A binder at this site faces a mixed chemical problem. The surface is largely helical, with acidic side chains lying beside hydrophobic ones and loops that expose backbone groups. Covering the nonpolar parts also strips water from their polar neighbours, which then need new partners.

The target is the UPF0235 protein Metev_0115 from Methanosarcinaceae: MSLEDAVRKSDNLVVIDISVTPNSKTINVPDNYNQWRNRIEVKLTQKAESGKANNQLIENFSEFFGVNKSSIKITSGEKSSQKSVSVKGLSYDDAVSILKSGLNDLNDL

The starting binder is an antibody Fv: VH: QVQLVQSGSELKKPGASVKVSCKASGYDFTVYYLHWVRQAPGQGLEWMGWINAVLGRPTYADDFKGRFVFSLDTSVSTAYLQISSLKAEDTAVYYCARSTIKYRLIPYWGQGTLVTVSS VL: DIVMTQSPLSLPVTPGEPASISCKSSQSFNKDFYDDKNLAWYLQKPGQSPQLLIYWASKRKSGVPDRFSGSGSGTDFTLKISRVEAEDVGVYYCKQSYFGLAFGQGTKLEIK

Predicted starting complex, target first:
């Protein structure tokens, strides 16, 4: 499994499979790719209670991809650590490239 | 190798316009934000804003909403800063810079473009 | 708006002696995030573009000598140089990236 397999094209949007670790000491969106789960790992600081962590997730993906928050939706697993997030207005190739580059930010440092 | 190469210095009169270019290479131009930073002579760094290459959407710092326009030409991997109705106080070095995607760290800077506005 | 305040603004130093630069933010970076990753230090040597020196408040960019160290959290951050060398001359800027971006005023380090 590779990162490309955690991202799917669906009509006018892309869907990203993620695994959320809530109540962390730091935000890291994305944090890692988990090849065993085939999911993008995400660290959030808000508690696992659905309203707060989910809102933090949407905000951070909006900033990461450079799209409006209204373009980001949780499409499955809203009450689970294993979620899917849809992004409107982003091509599959762009989503994969941005995710790979974000996970490799250390290469710039 | 990430490189940002800016256009040459400009000497302008008040009321004119200028367009500074920043040609990027060595990375996927469509993935990253480009920043513009101003430094007036003898002064500190001022963040002017950024432009998102994915959407072509500029964001301006409050002091730069107006006469300053960011744009892109993705076909030649080039960002532009246009300044209209130039004033003497616009005399500065203008830098383009590429940040990391997370935390907006800026490891890559252009060489700077001196714009001099003088009657 | 978040303001980054550096002190001192001018720092004459005898070669071989330590230097310390303070950076204070007008607001705490949101405590709910516990995140110092939004604080960085830059050096602008005479006649050059700025260069990234310290990221995530305390991590040295590759190639930066270990005489440079960063520390701090919340509103108070410090850059230290254990033994100043002639090549360290320039203007040091802190920068936050939590609320947009903002640079401090700069601290000009000079050899006296």
């Amino acid at each position: 499994m590779s990162l490309e397999d955690a991202v799917r094209k669906s009509d006018n949007l892309v869907v990203i499979d993620i695994s959320v670790t809530p109540n962390s000491k730091t935000i890291n969106v994305p944090d890692n790719y988990n090849q065993w789960r085939n999911r993008i790992e995400v660290k959030l600081t808000q508690k696992a209670e659905s309203g707060k962590a989910n809102n933090q997730l949407i905000e951070n993906f909006s900033e990461f991809f450079g799209v409006n928050k209204s373009s980001i939706k949780i499409t499955s697993g809203e009450k689970s650590s294993q979620k899917s997030v849809s992004v409107k207005g982003l091509s599959y190739d762009d989503a994969v490239s941005i995710l790979k580059s974000g996970l490799n930010d250390l290469n710039d440092l | 190798q990430v490189q940002l190469v800016q256009s040459g210095s400009e000497l302008k009169k008040p009321g004119a316009s200028v367009k500074v270019s920043c040609k990027a290479s060595g990375y996927d131009f469509t993935v990253y934000y480009l920043h513009w930073v101003r430094q007036a002579p003898g002064q500190g760094l001022e963040w002017m804003g950024w432009i998102n290459a994915v959407l072509g959407r500029p964001t301006y710092a409050d002091d730069f909403k107006g006469r300053f326009v960011f744009s892109l030409d993705t076909s030649v991997s080039t960002a532009y800063l246009q300044i209209s109705s130039l004033k003497a106080e616009d005399t500065a070095v203008y830098y383009c810079a590429r940040s990391t995607i997370k935390y907006r760290l800026i490891p890559y800077w252009g060489q700077g473009t001196l714009v001099t506005v003088s009657s | 708006d978040i303001v980054m305040t550096q002190s001192p603004l001018s720092l004459p130093v005898t070669p071989g002696e330590p230097a310390s630069i303070s950076c204070k933010s007008s607001q705490s970076f949101n405590k709910d995030f516990y995140d110092d990753k939004n604080l960085a230090w830059y050096l602008q040597k005479p006649g050059q573009s700025p260069q990234l020196l310290i990221y995530w408040a305390s991590k040295r960019k590759s190639g930066v000598p270990d005489r440079f160290s960063g520390s701090g959290s919340g509103t108070d951050f410090t850059l230290k140089i254990s033994r100043v060398e002639a090549e360290d001359v320039g203007v040091y800027y802190c920068k936050q990236s939590y609320f947009g971006l903002a640079f401090g005023q700069g601290t000009k380090l000079e050899i006296k």

Residues are numbered sequentially along each chain, not by an antibody convention. All structures and outcomes here are computed, and none is measured in an assay. Each mutant is compared with the parent sequence, meaning the best design up to that point.

At the start, heavy-chain CDR-H3 lies along the target helix bearing Ser101, Asp105 and Asp108, while CDR-H2 meets the target loop from Gly66 to Asn68.

## Mutant 1: heavy-chain 100

Heavy-chain Thr100→His, in CDR-H3, is predicted to be severely damaging. The threonine rests against target Asp105. Histidine hydrogen-bonds to that residue's backbone and also reaches target Asp108 and Leu109, but heavy-chain Ile101 loses target Ser101 and Gly102, and heavy-chain Arg57 loses target Asn68. The larger ring probably shifts the loop, so local gains come at its neighbours' expense.

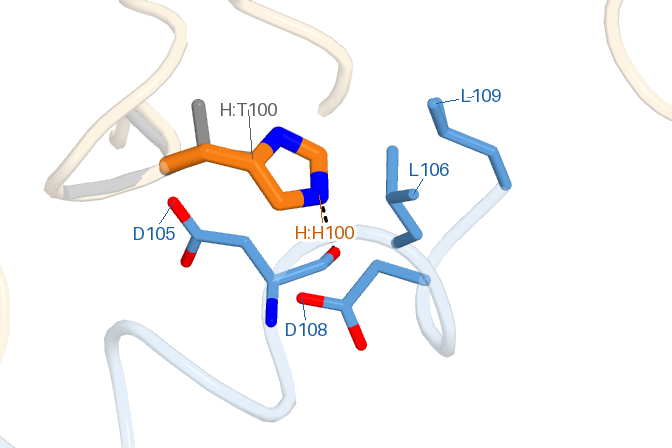
Heavy-chain Thr100→His beside target Asp105, Asp108 and Leu109, with the old side chain gray, the new one orange and target residues blue. Dashes in these pictures mark polar contacts in a single prediction; the discussion ignores those that don't recur across predictions.

## Mutant 2: heavy-chain 33 and 101, light-chain 34

Together, heavy-chain Tyr33→Phe and Ile101→Pro with light-chain Tyr34→Asp are predicted to be advantageous. In CDR-H1, the tyrosine only grazes the target, whereas phenylalanine, lacking the hydroxyl, settles against target Phe65 and Gly66. Proline has no amide hydrogen, and isoleucine's backbone hydrogen bond to target Asp105 disappears, along with its contact with Phe64. However, the ring fits against target Ser101, Gly102 and Asp105, and heavy-chain Thr100 now hydrogen-bonds to Asp105. Light-chain position 34 gives up a marginal contact with target Lys25.

Proline may stiffen the loop in a useful shape, although no mutation can be credited alone. All three enter the parent sequence.

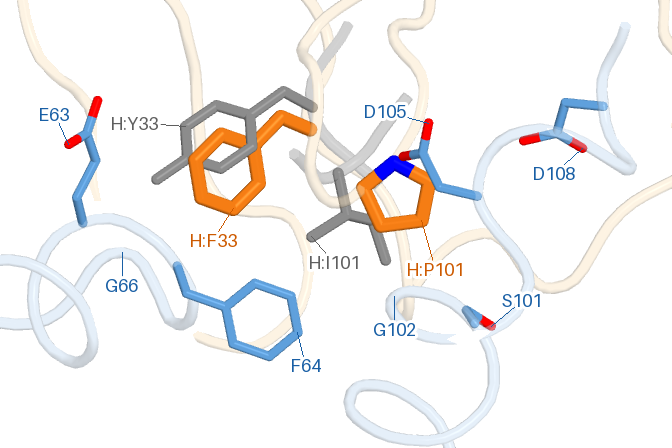
Heavy-chain Ile101→Pro and Tyr33→Phe with target Phe64, Gly66, Ser101, Gly102 and Asp105.

## Mutant 3: heavy-chain 32, 33 and 101

Combining heavy-chain Tyr32→Thr, Phe33→Trp and Pro101→Tyr is predicted to be highly damaging. The complex cannot be modelled reliably, so new contacts are unknown. In the parent, Tyr32 is peripheral, while Phe33 and Pro101 each lie against a target glycine. Glycine lets a partner come close to the backbone, and larger rings may simply not fit.

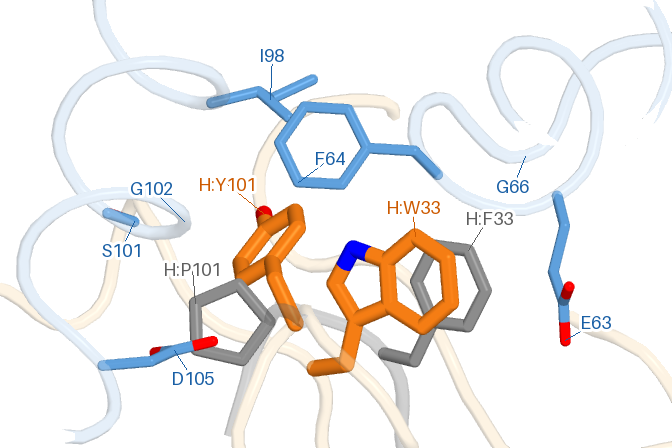
Heavy-chain Pro101→Tyr and Phe33→Trp near target Phe64, Gly66, Gly102 and Asp105.

## Mutant 4: heavy-chain 57 and 100

Heavy-chain Arg57→Gln with Thr100→Arg is predicted to do great damage. No dependable binding geometry emerges. The parent's Arg57, in CDR-H2, lies along target Val67 and hydrogen-bonds to Asn68 and the Gly66 backbone, a span that glutamine may be too short to cover. Arginine at 100 looks a good match for the nearby target aspartates but, like histidine, may be too bulky.

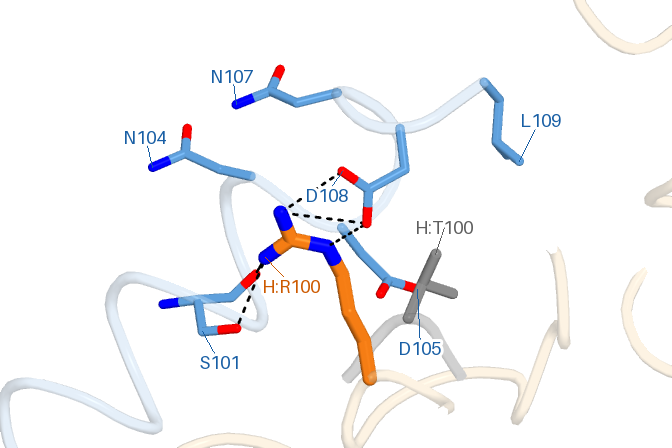
Heavy-chain Thr100→Arg near target Asp105, Asp108 and Leu109.

## Mutant 5: heavy-chain 107, light-chain 55

A strongly damaging effect is predicted for heavy-chain Pro107→Ala with light-chain Tyr55→Ile. Both positions still touch target Leu109, and the light-chain framework residue also keeps Leu106. The losses lie elsewhere: heavy-chain Arg98 trades its salt bridge with target Asp108 for a backbone hydrogen bond, and heavy-chain Pro101 leaves target Gly102 and Asp105. The original rings may help position CDR-H3, a job that hydrophobicity alone would not do.

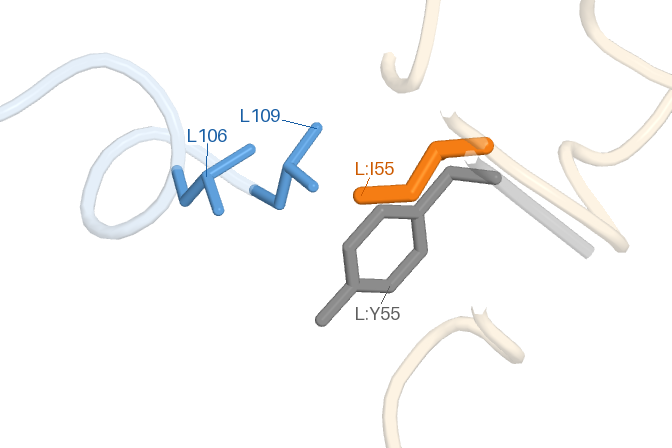
Light-chain Tyr55→Ile against target Leu106 and Leu109.

## Mutant 6: heavy-chain 101, light-chain 55

Heavy-chain Pro101→Asp with light-chain Tyr55→Asn is predicted to be very damaging. The binder's placement becomes uncertain. Aspartate would put a negative charge beside target Asp105, and asparagine would offer a small polar group to the two target leucines that tyrosine covers. Either mismatch could be responsible.

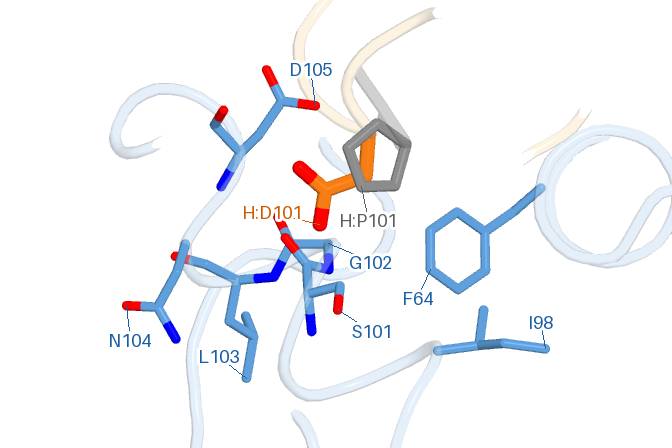
Heavy-chain Pro101→Asp, overlaid on the parent's pose, near target Ser101, Gly102 and Asp105.

## Mutant 7: heavy-chain 57 and 102, light-chain 55

The prediction for heavy-chain Arg57→Val and Lys102→His with light-chain Tyr55→Phe is heavily damaging. The resulting model is too uncertain to show contacts. In the parent, Lys102 of CDR-H3 runs past target Phe64, Gly102 and Asp105 to hydrogen-bond with Asn28 and the Pro30 backbone. Histidine lacks that reach, and valine cannot make Arg57's side-chain hydrogen bonds. The effect of removing the tyrosine hydroxyl cannot be separated from these changes.

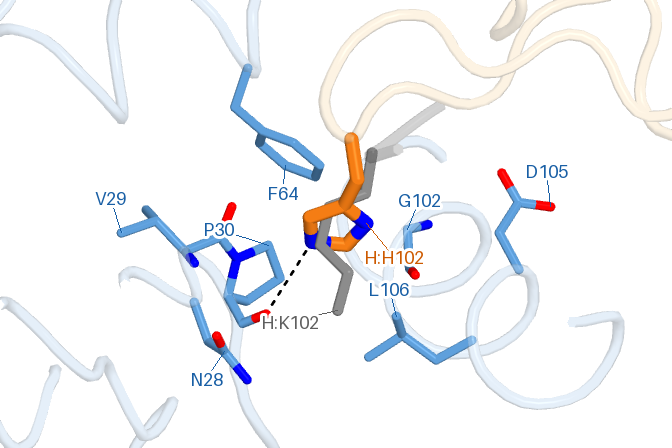
Heavy-chain Lys102→His among target Asn28, Pro30, Phe64 and Asp105.

## Mutant 8: heavy-chain 98 and 100, light-chain 55

Heavy-chain Arg98→Lys and Thr100→Asn with light-chain Tyr55→Ile are predicted to be severely damaging. No trustworthy complex results. Lysine keeps the charge that pairs with target Asp108, and asparagine could still hydrogen-bond to Asp105, but both alter the geometry. Since the light-chain isoleucine also appears in mutant 5, the heavy-chain mutations need not be the cause.

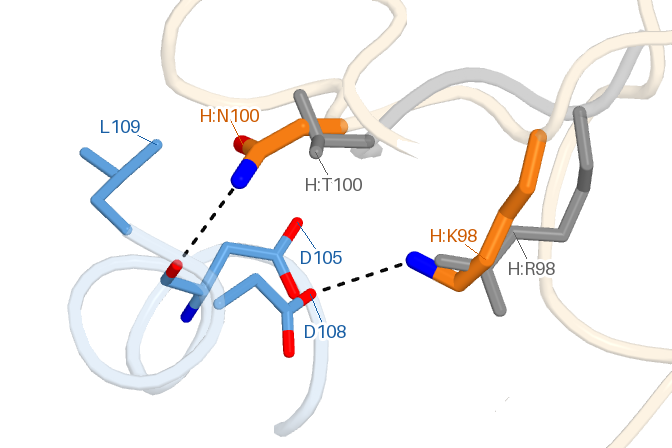
Heavy-chain Thr100→Asn and Arg98→Lys near target Asp105, Asp108 and Leu109.

## Mutant 9: heavy-chain 52, 57 and 107

Heavy-chain Asn52→Gln, Arg57→Thr and Pro107→Lys are jointly predicted to be damaging. Asn52 hydrogen-bonds to the backbone of target Phe65 and Gly66, and glutamine, one carbon longer, loses both bonds. Thr57 makes no lasting contact. Lys107 keeps target Leu109 and gains the Asp108 backbone, but heavy-chain Arg98's salt bridge is lost. The new bond apparently cannot repay a weakened hold on the target loop.

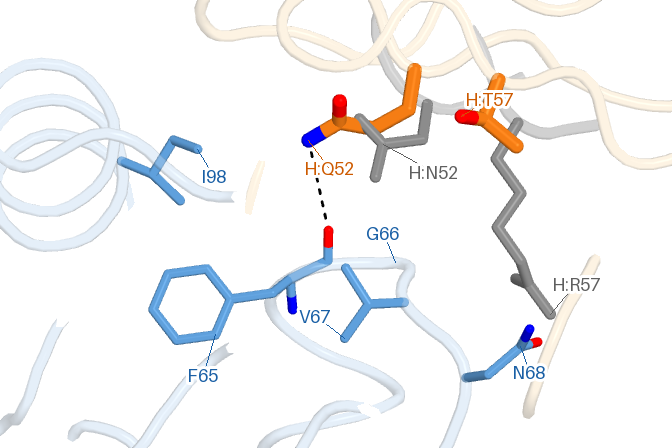
Heavy-chain Asn52→Gln and Arg57→Thr beside target Phe65, Gly66, Val67 and Asn68.

## Mutant 10: light-chain 31

Light-chain Lys31→Arg, in CDR-L1, is predicted to be advantageous. Neither side chain holds a contact with the target. Elsewhere, heavy-chain Trp50 gains target Glu63, and light-chain Asn30 and Phe99 gain target Ile27 and Glu59 respectively, while heavy-chain Val31 loses target Ile98. The effect seems indirect, and the contacts do not reveal its mechanism. Arg31 joins the parent sequence.

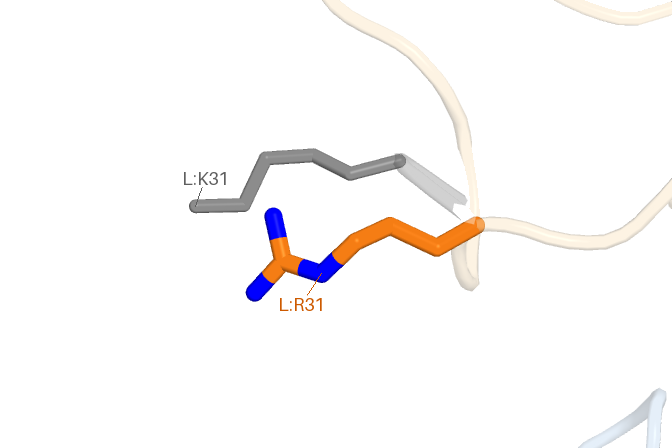
Light-chain Lys31→Arg, with no target residue near enough to be drawn.

## Mutant 11: heavy-chain 55

In CDR-H2, heavy-chain Leu55→Val is predicted to be damaging. Leucine brushes target Val67 and Gly89, and the shorter valine reaches only Gly89. Heavy-chain Val31 recovers target Ile98, but light-chain Asn30 loses target Ile27. Leucine's length may matter at this edge, though such faint contacts are a weak explanation.

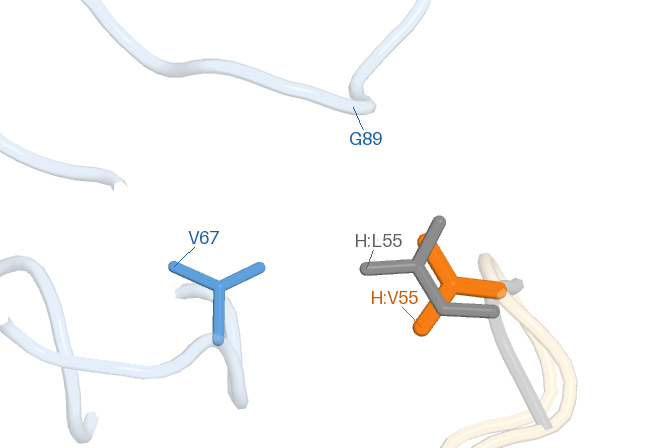
Heavy-chain Leu55→Val near target Val67 and Gly89.

## Mutant 12: heavy-chain 32, light-chain 35

Heavy-chain Tyr32→Thr with light-chain Asp35→Ser is predicted to be strongly damaging. The tyrosine skims target Ser101 and Asp108, the aspartate skims target Thr26, and neither replacement keeps a stable contact. Heavy-chain Phe33, Trp50 and Pro101 each lose packing too, suggesting that one or both original residues support better-connected neighbours.

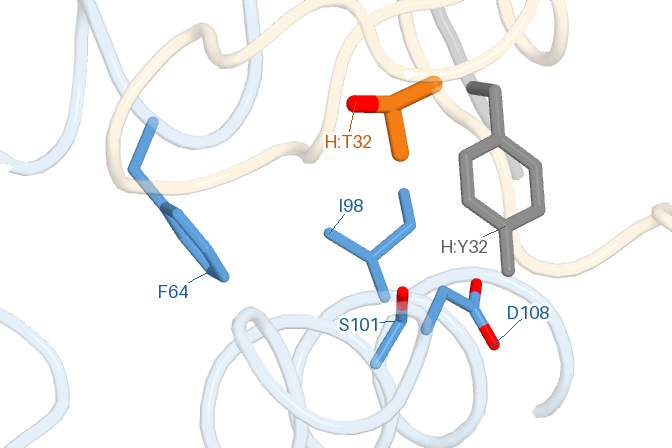
Heavy-chain Tyr32→Thr with target Phe64, Ile98, Ser101 and Asp108.

## Mutant 13: heavy-chain 108, light-chain 32

A large damaging effect is predicted when heavy-chain Tyr108→Gly accompanies light-chain Asp32→Leu. Glycine loses tyrosine's hydrogen bond to the target Asp108 backbone and may loosen the base of CDR-H3. Consistent with this, heavy-chain Pro101 slips off target Asp105. Light-chain position 32 has no persistent target contact with either side chain, so its share is unclear.

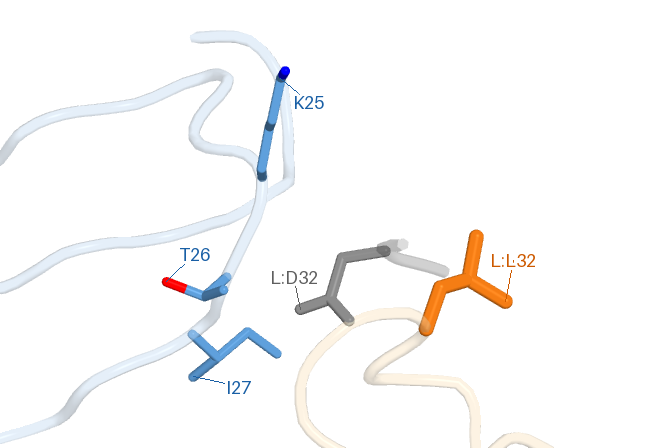
Light-chain Asp32→Leu near target Lys25, Thr26 and Ile27.

## Mutant 14: position 98 of both chains

Heavy-chain Arg98→Asp with light-chain Tyr98→Arg is predicted to be highly damaging. The charge reversal removes the salt bridge to target Asp108 and probably adds repulsion. Heavy-chain Thr100 also loses its hydrogen bond to target Asp105. The new arginine in CDR-L3 merely exchanges a glancing contact with target Ile27 for one with Glu63, forming no replacement salt bridge.

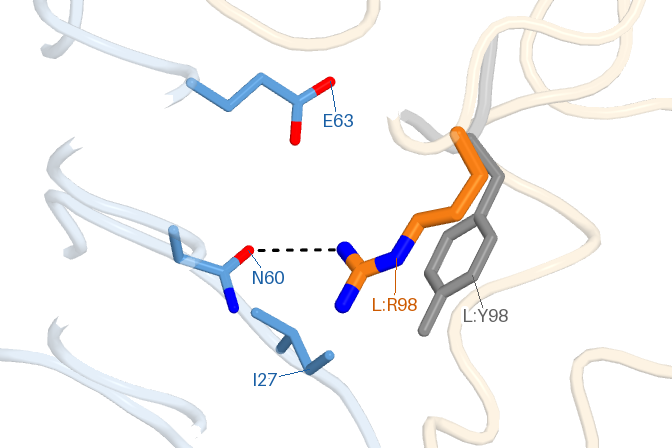
Light-chain Tyr98→Arg near target Ile27, Asn60 and Glu63.

## Mutant 15: heavy-chain 30 and 54

Heavy-chain Thr30→Arg with Val54→Ala is predicted to be advantageous. Threonine in CDR-H1 makes no regular contact, whereas arginine forms a salt bridge with target Asp94. Alanine keeps Asp94 but relinquishes valine's contacts with target Leu90 and Ile98, which heavy-chain Leu55 and Val31 respectively pick up. The new charge pair is a plausible source of the gain, though the mutations are not tested separately. Both are kept.

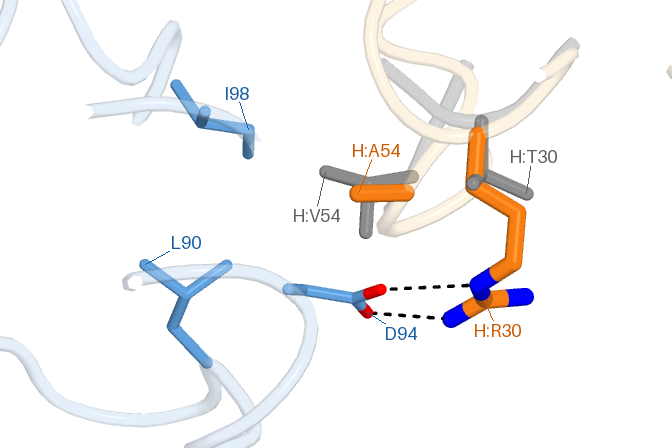
Heavy-chain Val54→Ala and Thr30→Arg with target Leu90, Asp94 and Ile98.

## The design and its target

Mutant 15 is the best design overall, with a confidently modelled interface and a large predicted advantage over the start. It carries heavy-chain Thr30→Arg, Tyr33→Phe, Val54→Ala and Ile101→Pro, plus light-chain Lys31→Arg and Tyr34→Asp.

Its sequence is: VH: QVQLVQSGSELKKPGASVKVSCKASGYDFRVYFLHWVRQAPGQGLEWMGWINAALGRPTYADDFKGRFVFSLDTSVSTAYLQISSLKAEDTAVYYCARSTPKYRLIPYWGQGTLVTVSS VL: DIVMTQSPLSLPVTPGEPASISCKSSQSFNRDFDDDKNLAWYLQKPGQSPQLLIYWASKRKSGVPDRFSGSGSGTDFTLKISRVEAEDVGVYYCKQSYFGLAFGQGTKLEIK

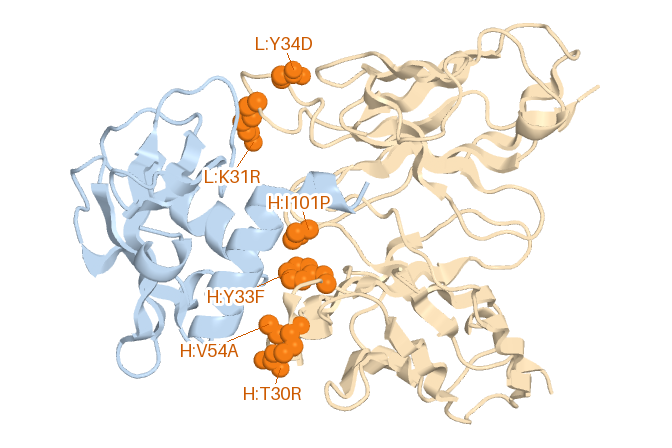
The whole final complex, with the target pale blue, the binder pale orange and side chains that differ from the start as orange spheres.

The predictions favor arginines at heavy-chain 30 and 98, facing target Asp94 and Asp108, and compact residues at heavy-chain 100 and 101, threonine and proline, against the helix around target Asp105. Hydrogen-bond donors of suitable length serve the target's loops: heavy-chain Asn52 and Arg57 for Phe65 to Asn68, and heavy-chain Lys102 for Asn28 and Pro30. Nonpolar surface comes from heavy-chain Phe33 at target Phe65 and Gly66, heavy-chain Leu55 at target Leu90, and heavy-chain Pro107 and light-chain Tyr55 around target Leu109.

They disfavor bulk at heavy-chain 100 and shortening heavy-chain Leu55. Less certainly, because the evidence comes from combined mutations, they argue against acidic residues facing the target's aspartates, shorter replacements for the long basic side chains, and removal of the tyrosines at heavy-chain 32 and 108 or light-chain 55.